Scientist: The target is SrpR-type sequence from Enterobacterales, the solvent efflux pump srpABC operon corepressor: MRPGETVSLARANGLQLAVVHYIVAERELRVVPRLGMNLPLYSTSGGRALLALDTDDAARTLLGEAYPAITDLTVRDFPALMTRLAEIRRTGLAYDRGETLEGISTMAVAIDTILGRFSISLLIPGPRLQKNEAHYRSEILKCKEALIDEIGKAALRDE

The starting minibinder is: MIRLKDVDDLSEDEIDFLELMIYVNAVPQMLRLYLGNEKIELVSITLTDEIEEDDYVKREYEVVYKDENGEEKIVYDYSIIVEKEEEEE

Predicted starting complex, target first:
């Protein structure tokens, strides 16, 4: 068993990812979630996971045309984001590898529940993600399945 | 998709109830994800601090759980509550 990484639960608030709950890693090198309004949906793994619950048209309409670079790695337009959203829909898993903060990676899932839509993210220094990715992927996907079982899926929303 | 109107349309009591429902249902799974251990037993969750910031309230919860050896352990969960959208003033 390994020490945990920082876990956050978040929801969308406008164009931002708003953290609702978090547990901080107890390691000296750790990620502390950024609170308030500085987490764009388009660049964060949690935001991308939530956007992937909608169609590309809905995501485009929400986000518009501006995709400011936050780091050298940040996606710069909707076609690039759309490619990532398609992958998320296939795998169930979203990544942000240094696109919001250099050296920081995040891995997220989204759930669409009767209590609303949420993302759950692991916030990880990049080297630790590189070393442990398969384990983190397994654990976060198990978490997604458990939450769906516990809370229940949302009723049909997109009829 | 959660929008500002969803938060703005809710009373303070309704926001508190939604946060409680999220807490009861989601936070135990977050704890298991954090620990990497499915064999924990949640013992108690206690509000231990509340700090008002400019645009949110942060609550600290002390979470007591039993590990696989039956020992009680403590971890802290932080809850962020956005009460109102900031007015332009």
């Amino acid at each position: 068993m390994r020490p945990g990484e920082t876990v956050s639960l978040a929801r969308a608030n406008g164009l931002q990812l708003a953290v609702v709950h978090y547990i901080v890693a107890e390691r000296e090198l750790r990620v502390v979630p950024r609170l308030g309004m500085n987490l764009p949906l388009y660049s964060t793994s949690g935001g991308r996971a939530l956007l992937a619950l909608d169609t590309d048209d809905a995501a485009r309409t929400l986000l518009g045309e501006a995709y400011p670079a936050i780091t050298d790695l940040t996606v710069r337009d909707f076609p690039a984001l759309m490619t990532r959203l398609a992958e998320i829909r296939r795998t169930g898993l979203a990544y942000d590898r240094g696109e919001t903060l250099e050296g920081i990676s995040t891995m997220a899932v989204a759930i669409d529940t009767i209590l609303g839509r949420f993302s759950i993210s692991l916030l990880i220094p990049g080297p630790r993600l590189q070393k442990n990715e398969a384990h983190y992927r397994s654990e976060i996907l198990k978490c997604k399945e458990a939450l769906i079982d516990e809370i229940g899926k949302a009723a049909l929303r997109d009829e | 998709m959660i929008r500002l109107k969803d938060v703005d349309d809710l009373s303070e009591d309704e926001i508190d109830f939604l946060e409680l429902m999220i807490y009861v249902n989601a936070v135990p799974q977050m704890l298991r994800l954090y620990l990497g251990n499915e064999k924990i037993e949640l013992v108690s969750i206690t509000l231990t601090d509340e700090i008002e910031e400019d645009d949110y309230v942060k609550r600290e919860y002390e979470v007591v759980y039993k590990d696989e050896n039956g020992e009680e352990k403590i971890v802290y969960d932080y809850s962020i509550i956005v009460e109102k959208e900031e007015e332009e003033e």

Colleague: Every structure and effect here comes from computational prediction, not measurement.

Scientist: Is the binder mutation L18K an improvement?

Colleague: Yes, a predicted improvement, so it becomes the incumbent. In the binder's first helix, L18 has no steady contact, whereas lysine packs against the target's L115, probably using its long hydrocarbon stem.

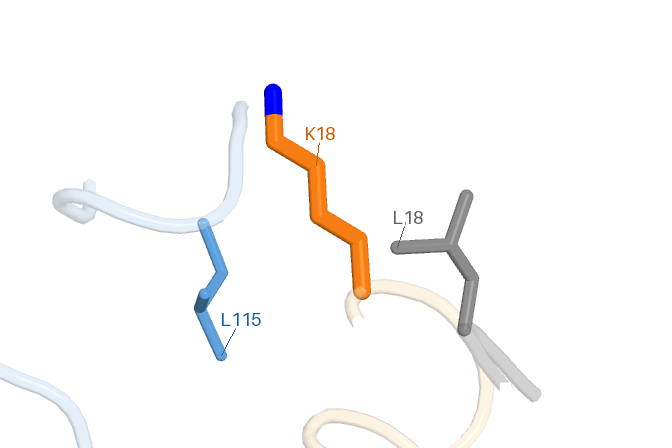
L18K beside target L115, with the old side chain gray, the new one orange and target residues blue. Each close-up shows one of several predicted models, with close polar atoms joined by dashes; the text follows the consensus of the predictions, so the two can differ.

Scientist: Is this binder improved by L35N, E38A, D55E and Y78F together?

Colleague: It appears not; predicted binding worsens. Loop residue 38 loses its salt bridge to target K142, and strand residue 78 its hydrogen bond to target H21. N35 gains a backbone bond to target R2, E55 makes no steady contact, and the pose shifts. The lost polar contacts may outweigh the gain.

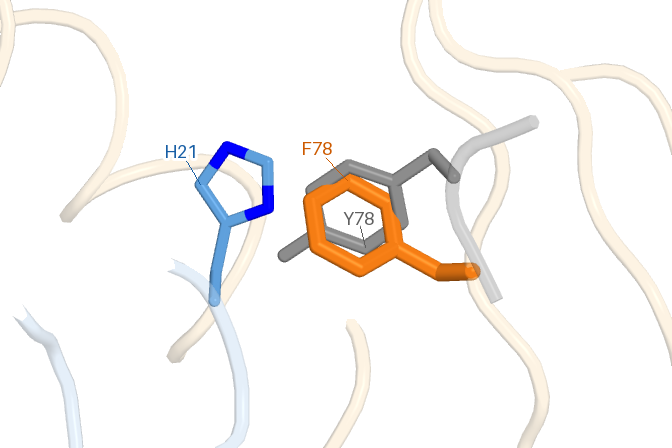
Y78F near target H21, with the old binder laid onto the new pose.

Scientist: True or false: S79W changes binding very little.

Colleague: False; modelled binding deteriorates sharply. In the binder's third strand, S79 pairs backbone to backbone with target Y22. Tryptophan loses that pairing and rests against H21, suggesting that its bulk disturbs the strand.

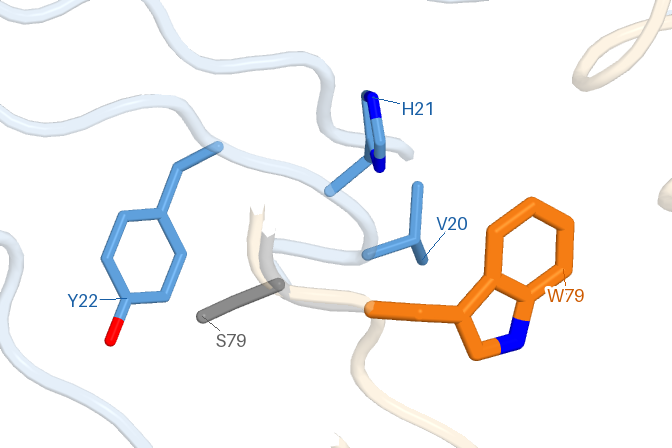
S79W with target V20, H21 and Y22.

Scientist: Would Y34A help or hurt?

Colleague: It is predicted to help, and is carried forward. This helix tyrosine lies against target V7, I23, V24 and A25, bonding to V24's backbone; alanine touches only I23. Binder I22 and Y23 now reach target L9, so the helix may settle differently.

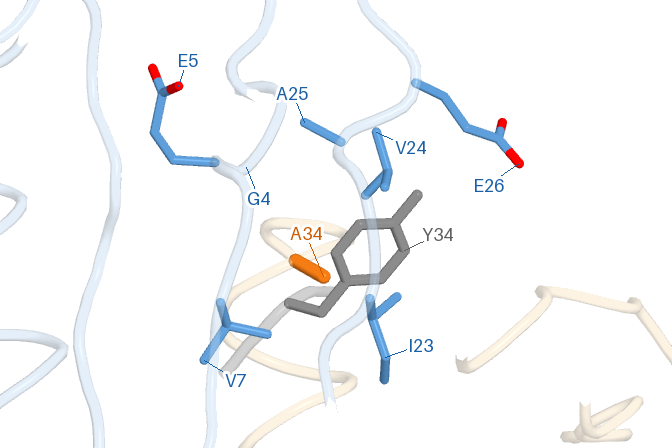
Y34A with target V7, I23, V24, A25 and nearby residues.

Scientist: How would you describe the impact of N25E, A26L, A34L and I80K?

Colleague: Strongly negative, by prediction. Both leucines add packing, but E25 brings negative charge near target E150, K80 gives up contact with target Y22, and binder E19 loses its salt bridge to target R11. Any of these could contribute, and the incumbent stays.

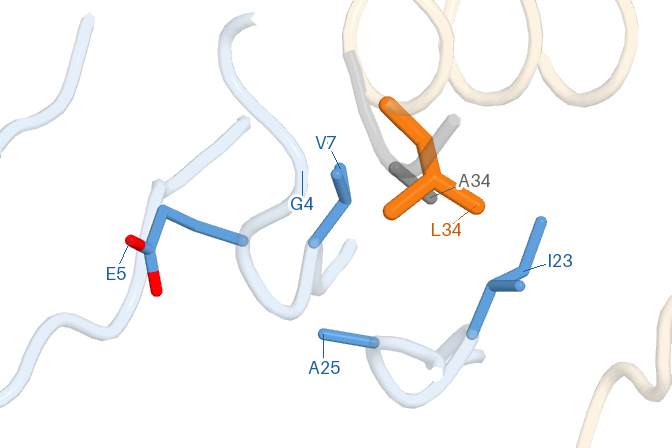
A34L with target G4, E5, V7, I23 and A25.

Scientist: Suppose we introduce I22Y, Q29F, A34Q and I80M. What happens?

Colleague: Predicted binding decreases. On the target, Y22's binder counterpart at position 80 moves from Y22 and L35 to H21; the new tyrosine trades L9 for I151, F29 trades C143 for E150, and Q34 bonds to the backbone. The pose shifts, and binder R32 loses its salt bridge to target E139. No single mutation can be blamed.

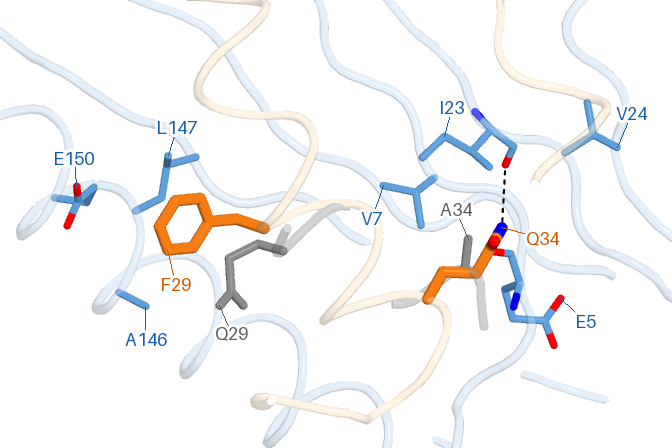
A34Q and Q29F with target residues including E5, I23, A146, L147 and E150.

Scientist: Does combining E19L, I22R, Y23F and L33V improve on the incumbent?

Colleague: No, it's a large predicted step backward, with no reliable binding pose. The mutations remove E19's salt bridge to target R11, put charge where I22 meets hydrophobic target L9, L115 and F118, strip Y23's hydroxyl, and shorten L33, which nestles against target V7, L122 and C143. Their separate costs are unknown.

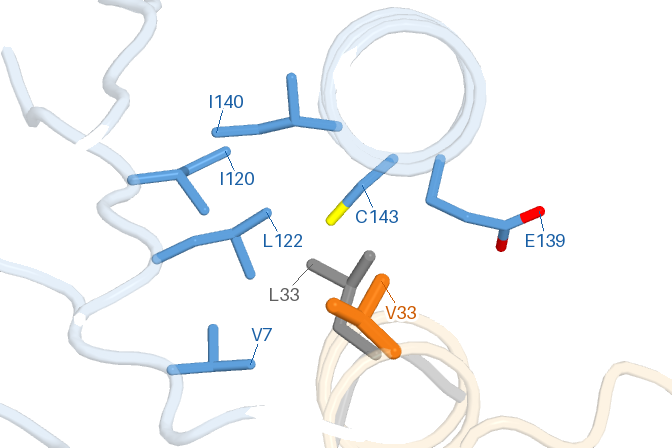
L33V with target V7, L122, C143 and nearby residues.

Scientist: Is the binder improved by A34Y with L35Y?

Colleague: It appears not; computed binding worsens greatly. Y34 spreads across target P3 to E5 and bonds to the backbone of V24 and E26, while Y35 meets P3. However, binder A26 and Q29 lose target L147 and C143, so the added bulk may pull the helix away there.

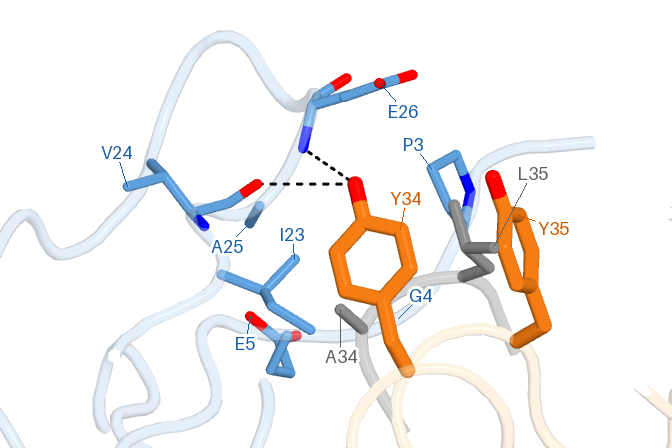
A34Y and L35Y with target P3 to E5 and I23 to E26.

Scientist: True or false: I80V changes binding very little.

Colleague: True, as modelled, and the incumbent stays. Valine loses packing on target Y22 but keeps L35 and pairs with V20's backbone. Like isoleucine, it is beta-branched, which suits a strand.

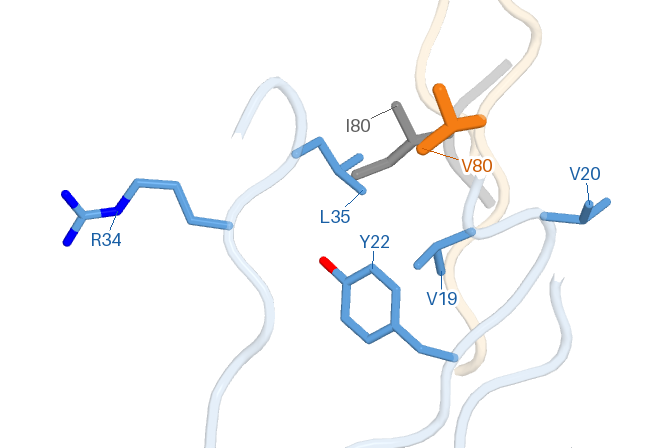
I80V with target V19, V20, Y22, R34 and L35.

Scientist: Would Y23M with A34Y help or hurt?

Colleague: They help in the prediction, giving a new incumbent. M23 keeps target H21 but releases L9, while Y34 covers target G4, E5, V7 and I23 and bonds to V24's backbone. Since removing this tyrosine helped earlier, its value seems to depend on other residues; flexible methionine may let the helix accommodate it.

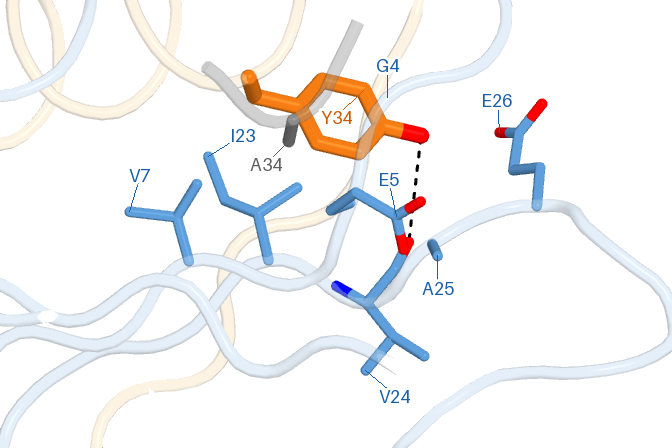
A34Y with target G4, E5, V7, I23, V24 and nearby residues.

Scientist: What is the impact of Y34F?

Colleague: Negligible, the prediction suggests, so tyrosine stays. Phenylalanine loses the hydrogen bond to target V24 but covers the same patch and bonds to G4 through its backbone. The hydroxyl looks dispensable.

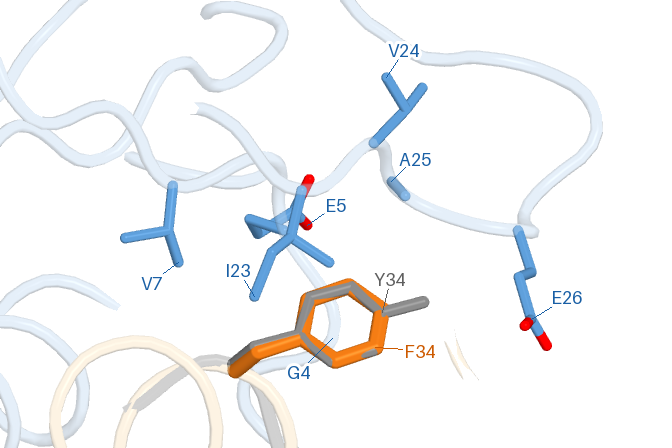
Y34F with target G4, E5, V7 and I23 to E26.

Scientist: What happens if we introduce E19Q and Y65E?

Colleague: Predicted binding falls steeply, leaving no dependable pose. Glutamine cannot reproduce E19's salt bridge to target R11. Y65, in the binder's second strand, has no steady target contact, but replacing it might destabilize the fold. This trial cannot separate those explanations.

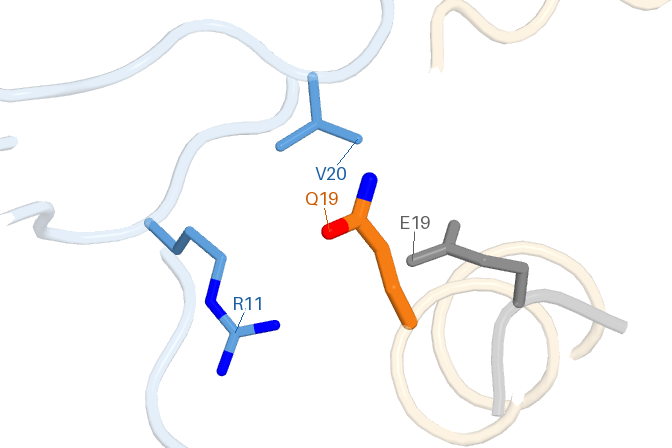
E19Q with target R11 and V20.

Scientist: Is R32L an improvement over the incumbent?

Colleague: No, it's a large step backward in the model. Neither side chain at this helix position contacts the target steadily. Binder V27 and M30 lose target H21 and Y22 while strand contacts are gained, but this doesn't explain so large a drop.

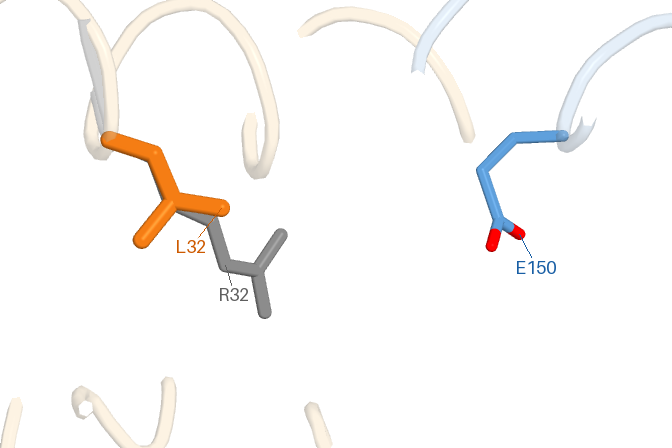
R32L near target E150.

Scientist: Do V27N and I80L improve the binder?

Colleague: It appears not; predicted binding collapses, and no pose is convincing. V27 packs against target H21, and I80 against target V19, V20, Y22 and L35. Asparagine is polar and less suited to helices, while leucine lacks beta-branching; either could matter.

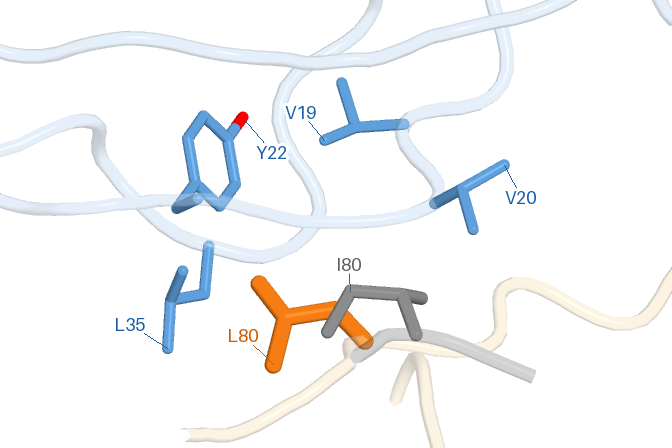
I80L with target V19, V20, Y22 and L35.

Scientist: True or false: together, N25L, Q29F, Y76P and D77L change binding very little.

Colleague: False; predicted binding improves, and this becomes the incumbent. L25 adds target L147 to its I151 contact, and F29 replaces a hydrogen bond to target E150 with packing, keeping A146 and L147. L77 trades a hydrogen bond with target H21 for packing on I23, while position 76 still only grazes the target. Greater hydrophobic coverage plausibly helps, though the credit is shared, and Q29F also appeared in a losing combination.

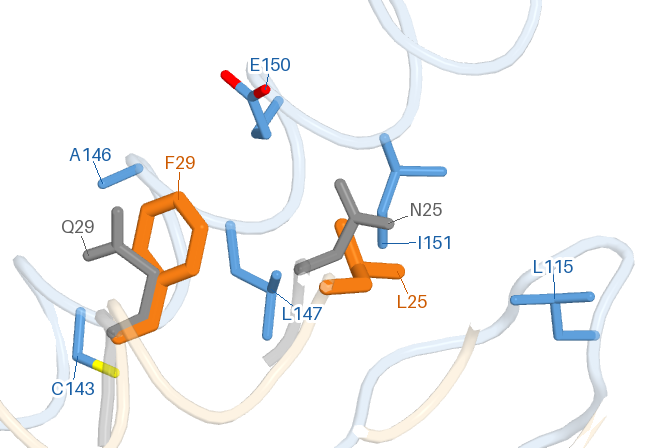
Q29F and N25L with target A146, L147, E150, I151 and nearby residues.

Scientist: Would M23N help or hurt?

Colleague: It is expected to hurt, so methionine stays. Asparagine keeps target H21 and adds a hydrogen bond to it, but binder L25 loses target L147. That bond may not repay burying a polar group.

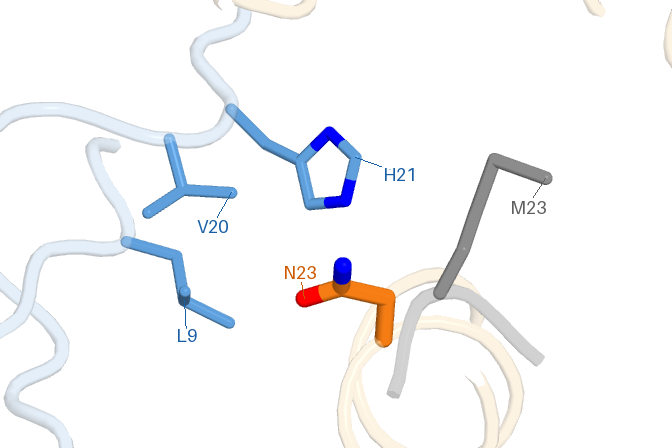
M23N with target L9, V20 and H21.

Scientist: How would you describe the impact of M23L with L33F?

Colleague: Strongly negative, according to the prediction. Both keep the same target partners, but binder L25 loses target L147 and binder Y34 loses target G4. Phenylalanine may crowd the pocket around target V7, L122 and C143, although L23 could also contribute.

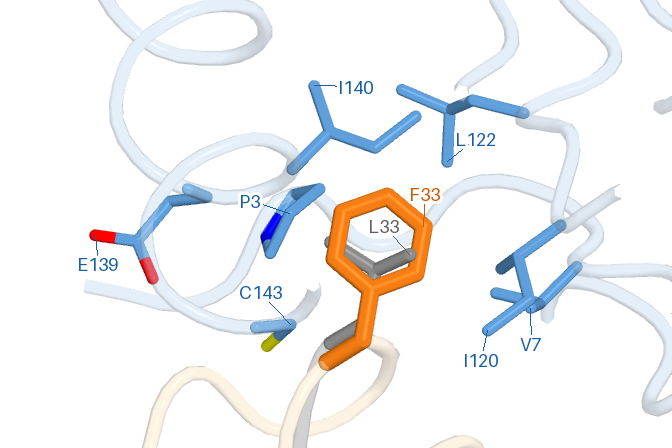
L33F with target V7, L122, I140, C143 and nearby residues.

Scientist: Which design is best overall?

Colleague: The one carrying L18K, Y23M, N25L, Q29F, Y76P and D77L, with Y34 restored. It is predicted to bind far better than the start: MIRLKDVDDLSEDEIDFKELMIMVLAVPFMLRLYLGNEKIELVSITLTDEIEEDDYVKREYEVVYKDENGEEKIVPLYSIIVEKEEEEE

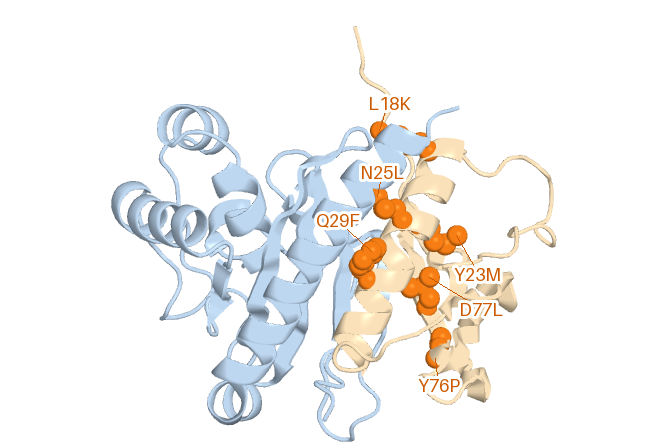
The final complex, with the target pale blue, the binder pale orange and side chains that differ from the start as orange spheres.

Scientist: What does this target want from a binder?

Colleague: The predictions favor a helix with a hydrophobic face: I22 against target L115 and F118, L25 and F29 around L147, M30 across V7 to L9, and L33 beside L122 and C143. They favor methionine over asparagine at 23, lysine at 18 reaching target L115, and retaining E19 opposite target R11. Position 34 accepts tyrosine or phenylalanine, though alanine wins in an earlier background.

Alongside the helix, they favor a strand pairing with target V20 and Y22, with a small residue at 79 and isoleucine or valine at 80. They disfavor tryptophan at 79 and leucine at 32. With less certainty, because the mutations come in groups, they also disfavor resizing L33, removing E19's charge, and placing charge at 22 or 25.